Biochemist: A tryptophan on a beta strand marks this site on our target, the copper homeostasis protein cutC homolog from Strongyloidea.

The target sequence is: MSWIIPFSSTGALDVASCERLIQSARPAPCTLHRAFDFVKDWKATVEEAIKLGFKTILTSGQAATAMDGVTRLKKIHKEADNKINILVGSGVTSKTLPVLLSDTGCSWFHGSASVPVQPKSARNGFTVGSHDTNVQRVTDKEEVGRMKDQLRAYFGSRPIVTPYY

The starting 66-residue minibinder is: EKYRLKLVSFIFFKEKDGRLGEIEQFEVYNEKDKLVGYLYLFDEDGKRSAVFIDLDTNKIYVFFYN

How do they meet?

Structural biologist: All structures and binding effects here are predictions from modelled interfaces, not measurements. The binder's first strand makes backbone hydrogen bonds with target Ser107, Phe109, Gly111 and Ala113. One face meets that tryptophan, Trp108; the other meets a target helix carrying Met147 and Lys148.

Biochemist: Binder Phe13 rests on target Trp108, Lys14 touches target Ser107 and Phe155, and Lys6 and Phe64 lack steady contacts. Could you tell me whether p.Lys6Ile/p.Phe13Glu/p.Lys14Arg/p.Phe64His improves affinity?

Structural biologist: No, predicted affinity drops sharply, and no reliable pose emerges. Glutamate probably suits the tryptophan's ring poorly, though any of the substitutions could contribute. The start remains the working design.

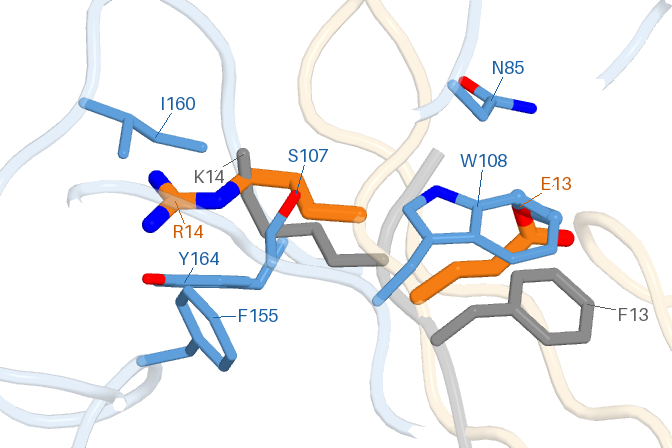
Binder p.Lys14Arg/p.Phe13Glu near target Ser107, Trp108 and Phe155, with old side chains gray, new ones orange and target residues blue. These views use one predicted model apiece and draw its polar contacts as dashes; some don't hold up in repeat predictions, and the text doesn't count them.

Biochemist: Phe10 lies between the target's strand and its Val144 and Met147; Phe12 meets target Met147, Lys148 and Leu151. Does p.Phe10Tyr/p.Phe12Leu outperform the working design?

Structural biologist: Yes, it is predicted to, and both substitutions stay. Tyr10 keeps the old contacts. As the pose shifts, Leu12 trades target Leu151 for Val144, and binder Leu20 leaves target Phe155. Leucine may fit the helix more easily, but I can't credit it separately.

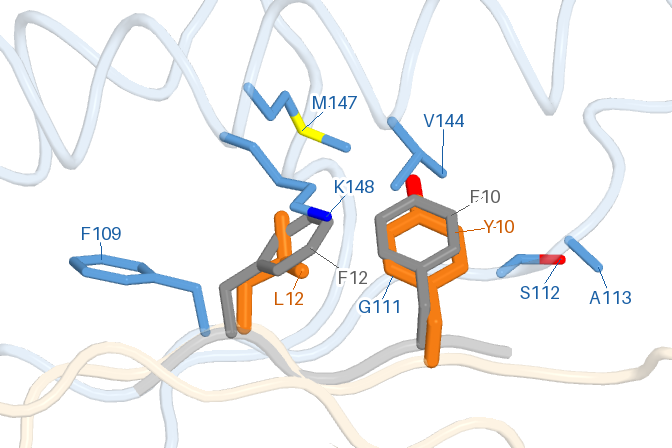
Binder p.Phe10Tyr/p.Phe12Leu with target Val144, Met147 and Lys148.

Biochemist: Glu15 forms a salt bridge with target Lys55, and second-strand Leu20 leans on target Arg152. Does p.Glu15Phe/p.Leu20Tyr reduce affinity?

Structural biologist: Yes, computed affinity falls steeply, leaving the binder's placement uncertain. Losing the charge pair or adding bulky rings could be responsible.

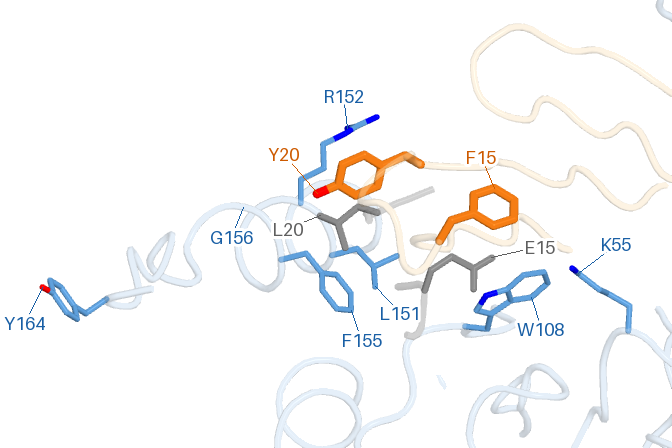
Binder p.Leu20Tyr/p.Glu15Phe with target Lys55, Arg152 and Phe155.

Biochemist: Leu7 touches target Ala113, Leu12 the helix, and loop residue Lys16 target Asn82; Lys47 has no steady partner. Would p.Leu7Met/p.Leu12Tyr/p.Lys16Arg/p.Lys47Glu improve affinity?

Structural biologist: No, modelled affinity is far lower, without a dependable pose. Since phenylalanine fits at position 12, tyrosine's hydroxyl is a likelier problem than its ring, although the other changes cloud that inference.

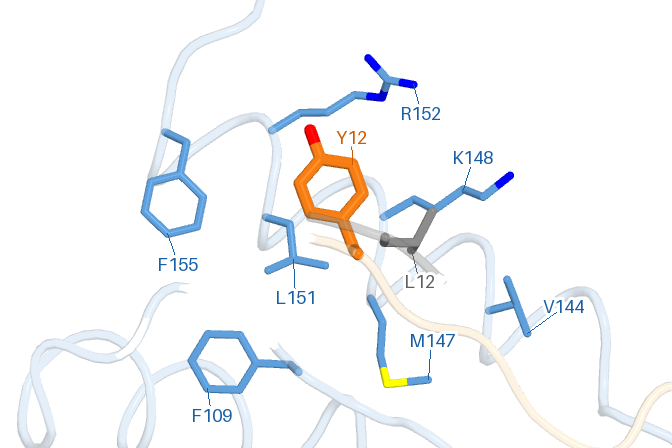
Binder p.Leu12Tyr with target Met147, Lys148 and Leu151.

Biochemist: Lys16 hydrogen-bonds to the backbone of target Asn82, while Leu20 meets target Arg152. Does the p.Lys16Ala/p.Leu20Arg candidate bind better?

Structural biologist: No, it is predicted to underperform badly, and its position is unresolved. Alanine has no side-chain donor for that bond, and the new arginine may repel Arg152.

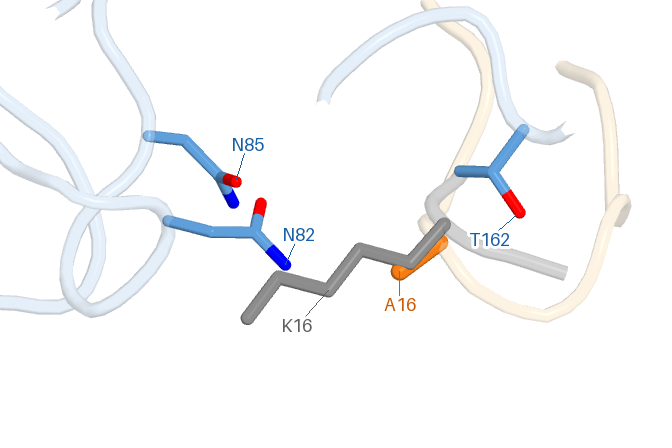
Binder p.Lys16Ala with target Asn82 and Asn85.

Biochemist: Second-strand Glu22 pairs with target Lys148; Leu35, in a loop, has no lasting contact. Does p.Glu22Asp/p.Leu35Phe weaken binding?

Structural biologist: No, predicted affinity increases, and both carry forward. Asp22 keeps the salt bridge and also nestles against Lys148, so the shorter acid may fit more snugly. However, the pose shifts too: Lys14 gains packing against target Ser107, while binder positions 9, 10 and 12 lose some.

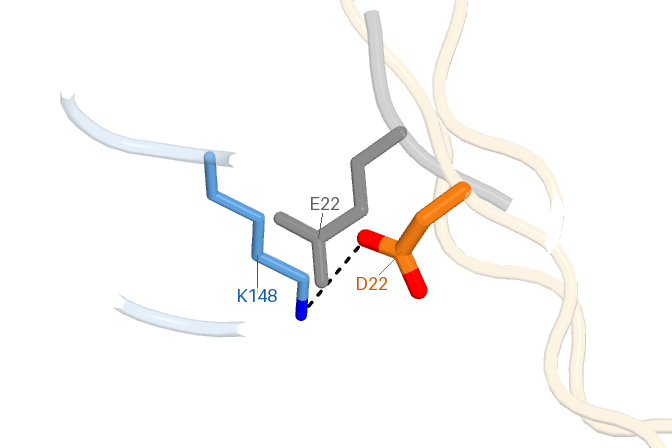
Binder p.Glu22Asp with target Lys148.

Biochemist: Neither second-strand Gln25 nor Tyr65, near the binder's end, steadily touches the target. Can you say whether p.Gln25Lys/p.Tyr65Leu improves affinity?

Structural biologist: Yes, computed affinity improves, making this the working design. The pose moves, but neither new residue finds a partner, so contacts don't explain the gain.

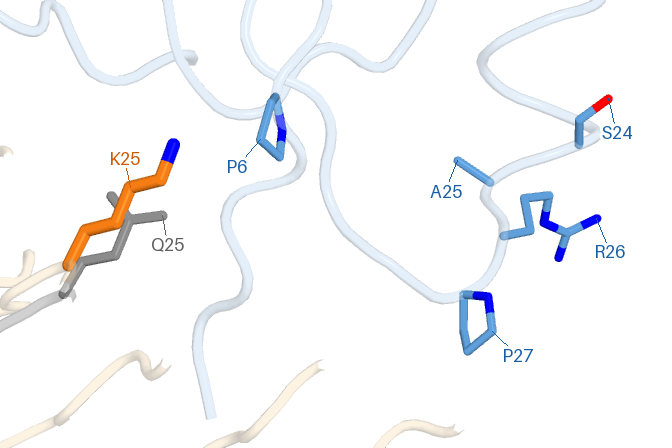
Binder p.Gln25Lys with target Ser24, Arg26 and Pro27.

Biochemist: Ser9 only grazes the target from His110 to Ala113, and third-strand Phe42 now lacks a steady contact. Does p.Ser9Pro/p.Phe42Tyr outperform the working design?

Structural biologist: No, its predicted binding is far worse, with no trustworthy pose. Proline lacks an amide hydrogen and restricts the backbone, so it probably distorts the pairing strand.

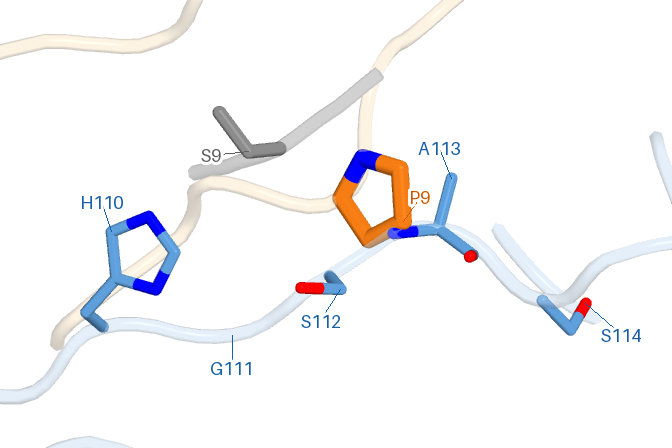
Binder p.Ser9Pro, laid onto the earlier pose, with target His110, Gly111 and Ser112.

Biochemist: Phe13 sits against target Trp108, and Lys16 against target Asn82. Does p.Phe13Tyr/p.Lys16Arg reduce affinity?

Structural biologist: No, modelled affinity seems steady, and neither is kept. Despite a shifted pose, Tyr13 still meets the tryptophan and Arg16 still bonds to the asparagine's backbone. Preserving a ring and a donor apparently suffices.

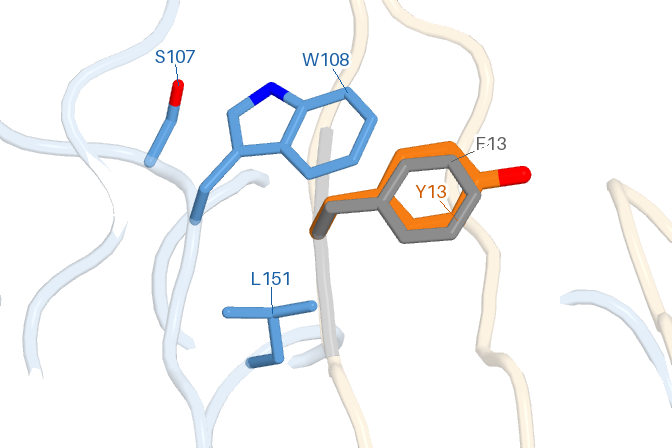
Binder p.Phe13Tyr with target Ser107 and Trp108.

Biochemist: Tyr10 covers target Gly111, Ser112, Val144 and Met147; Ile11 meets target Leu87, Trp108 and His110. Would p.Tyr10Gln/p.Ile11Tyr improve affinity?

Structural biologist: No, predicted affinity plunges, and no clear arrangement emerges. Glutamine gives up the ring's broad packing surface, while tyrosine may be too large for isoleucine's niche.

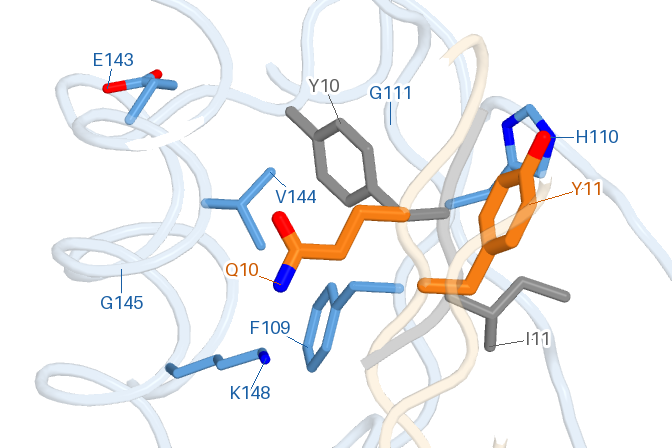
Binder p.Ile11Tyr/p.Tyr10Gln, overlaid on the earlier pose, with target His110, Gly111 and Val144.

Biochemist: Leu12 contacts target Met147 and Lys148. Lys14 bonds through its backbone to target Ser107 and Trp108 and lies against target Phe155. Does p.Leu12Lys/p.Lys14Ser bind better?

Structural biologist: No, this candidate greatly underperforms in the predictions and can't be placed reliably. Lys12 would bring charge to a greasy patch beside another lysine, and serine is probably too short to reach Phe155.

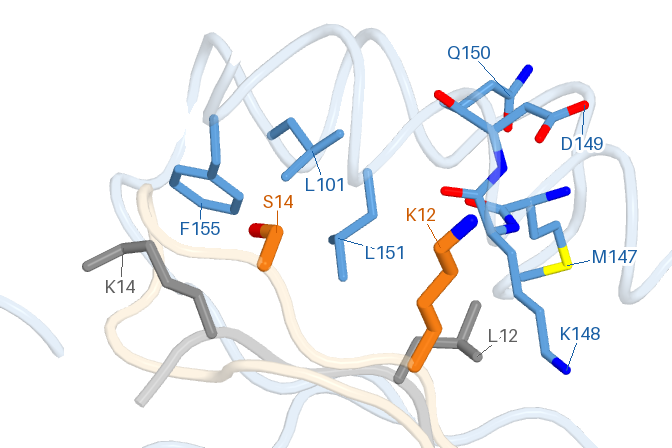
Binder p.Lys14Ser/p.Leu12Lys, overlaid on the earlier pose, with target Met147, Lys148 and Phe155.

Biochemist: Leu7 meets target Ala113, Ser9 skims the target strand, and Tyr10 and Lys14 reach the helix. Does p.Leu7Ile/p.Ser9Ile/p.Tyr10Gln/p.Lys14Tyr lower affinity?

Structural biologist: Yes, computed affinity decreases greatly, with no convincing pose. Glutamine at position 10 again accompanies a large loss, suggesting the ring matters, though neither candidate isolates it.

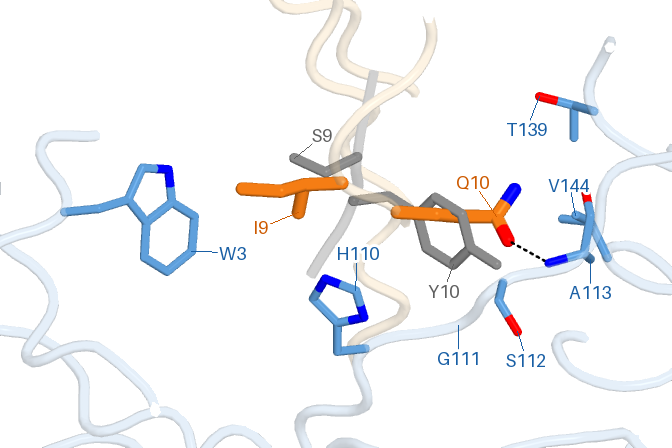
Binder p.Tyr10Gln/p.Ser9Ile with target His110, Gly111 and Val144.

Biochemist: Second-strand Glu24 makes a salt bridge with target Lys148; Phe42, Ser49 and Asp56 have no regular partners. Could you tell me whether p.Glu24Ile/p.Phe42Ile/p.Ser49Lys/p.Asp56Glu improves affinity?

Structural biologist: Yes, predicted affinity improves, and all four stay. None holds a target contact, so that bridge appears dispensable. The binder shifts, bringing Leu7 against target Asp140 and moving Leu20 from target Phe155, which it had regained, to Leu151. Lys14 loses a hydrogen bond and Lys16 some packing. The repositioning may help, but the cause is unclear.

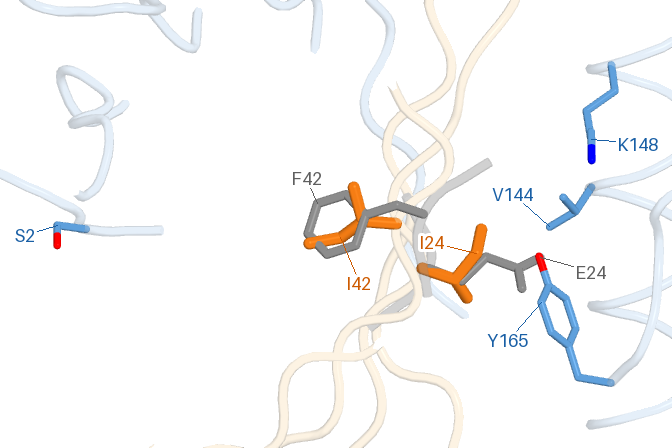
Binder p.Glu24Ile/p.Phe42Ile with target Val144, Lys148 and Tyr165.

Biochemist: Leu12 now touches target Met147, Lys148 and Leu151, and Lys14 target Ser107 and Phe155. Does p.Leu12Glu/p.Lys14Leu outperform the working design?

Structural biologist: No, modelled binding is far poorer, and the pose is uncertain. Even with Lys148 nearby, burying a carboxylate is probably costly; replacing Lys14 may also hurt.

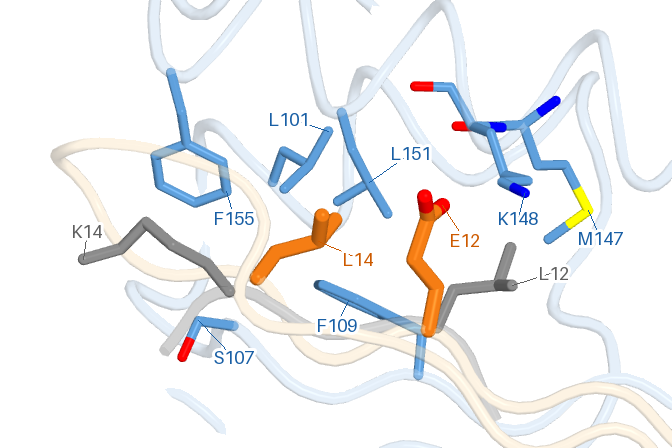
Binder p.Leu12Glu/p.Lys14Leu, laid onto the earlier pose, with target Met147, Lys148 and Phe155.

Biochemist: Leu5, early in the first strand, has no steady contact; Ile11 touches target Leu87, Trp108 and His110. Does p.Leu5Ala/p.Ile11Val reduce affinity?

Structural biologist: No, expected affinity is about the same, so the working design stands. Val11 keeps Leu87 and Trp108 but loses His110, and Leu7 leaves target Asp140. A smaller branched hydrophobe seems adequate.

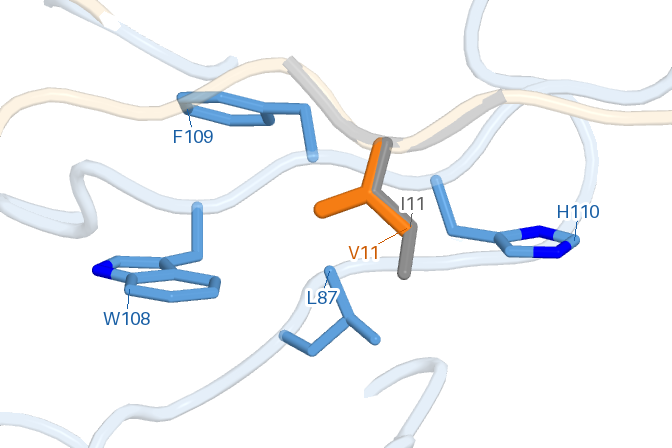
Binder p.Ile11Val with target Leu87, Trp108 and His110.

Biochemist: Leu12 rests on the helix, third-strand Leu41 on target Tyr165, Glu44 pairs with target Lys55, and Leu65 brushes target Tyr164. Would p.Leu12Gly/p.Leu41Phe/p.Glu44Lys/p.Leu65Ala improve affinity?

Structural biologist: No, predicted affinity drops heavily. In a shifted pose, Gly12 keeps its backbone bond to target Phe109 but loses the helix, and the other three have no steady contacts. Strand pairing apparently can't make up for the lost packing and salt bridge.

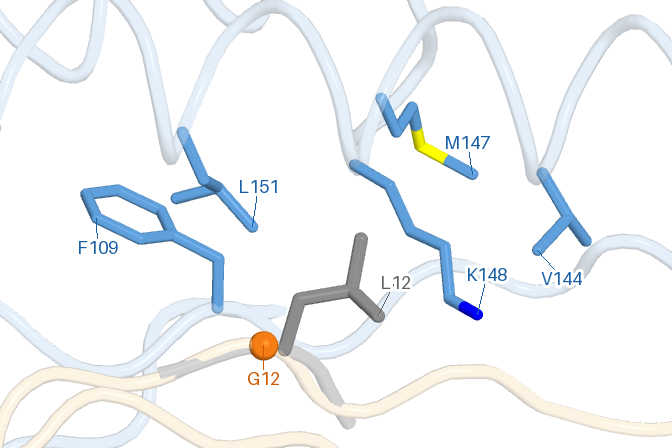
Binder p.Leu12Gly with target Phe109, Met147, Lys148 and Leu151.

Biochemist: Leu5 still lacks a partner, and second-strand Phe26 just brushes target Tyr165. Does p.Leu5Phe/p.Phe26Tyr bind better?

Structural biologist: Yes, it is predicted to outperform, and both are kept. Neither ring steadily contacts the target, so the benefit may be indirect. As the pose adjusts, Lys14 regains backbone bonds to target Ser107 and Trp108, Leu20 returns to target Phe155, and Leu12 and Leu20 leave target Leu151.

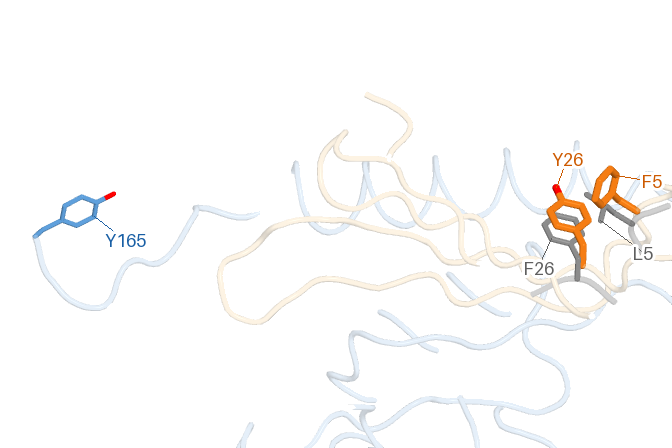
Binder p.Phe26Tyr/p.Leu5Phe with target Tyr165.

Biochemist: Binder Leu55, in a loop, and fifth-strand Phe64 make no lasting contacts. Does p.Leu55Ala/p.Phe64Asn weaken binding?

Structural biologist: No, computed affinity seems steady, and neither is adopted. Both remain off the interface, which probably explains the tolerance, although Leu12 regains target Leu151.

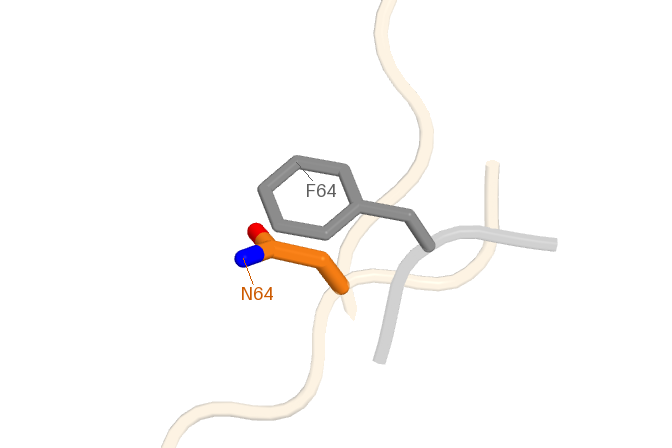
Binder p.Phe64Asn, with no target residue close enough to draw.

Biochemist: Which design is best overall?

Structural biologist: The one carrying p.Leu5Phe/p.Phe10Tyr/p.Phe12Leu/p.Glu22Asp/p.Glu24Ile/p.Gln25Lys/p.Phe26Tyr/p.Leu35Phe/p.Phe42Ile/p.Ser49Lys/p.Asp56Glu/p.Tyr65Leu. It is predicted to bind far better than the start, with a confidently modelled interface.

Its sequence is: EKYRFKLVSYILFKEKDGRLGDIIKYEVYNEKDKFVGYLYLIDEDGKRKAVFIDLETNKIYVFFLN

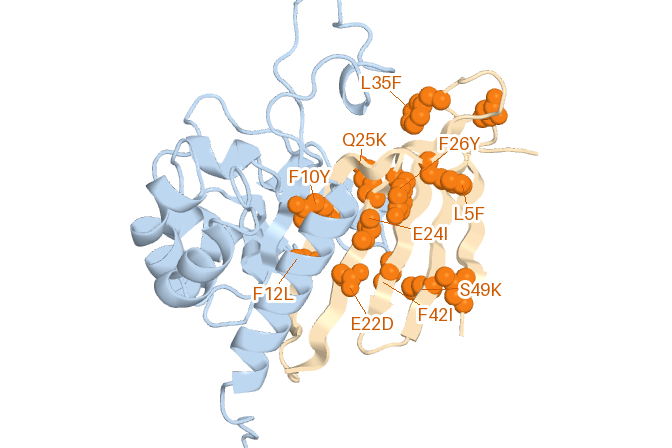
The whole final complex, with the target pale blue, the binder pale orange and side chains that differ from the start as orange spheres.

Biochemist: What does this target want from a binder?

Structural biologist: The predictions favor a strand whose positions 8, 10, 12 and 14 pair with the backbone of target Ala113, Gly111, Phe109 and Ser107. Toward the helix, they favor an aromatic ring at 10, a nonpolar residue such as leucine at 12, and lysine's long chain at 14. Toward target Trp108, they favor isoleucine or valine at 11 and phenylalanine or tyrosine at 13. Around that core sit leucines at 7 and 20, a hydrogen-bond donor at 16 for target Asn82, and an acid at 22 for target Lys148.

They disfavor proline at 9, glutamine at 10, tyrosine at 11, charge, glycine or tyrosine at 12, and an acid at 13, though each of these comes with other substitutions. Changes outside the interface can accompany predicted gains, but every favored design preserves the paired strand and the nonpolar packing on both its faces.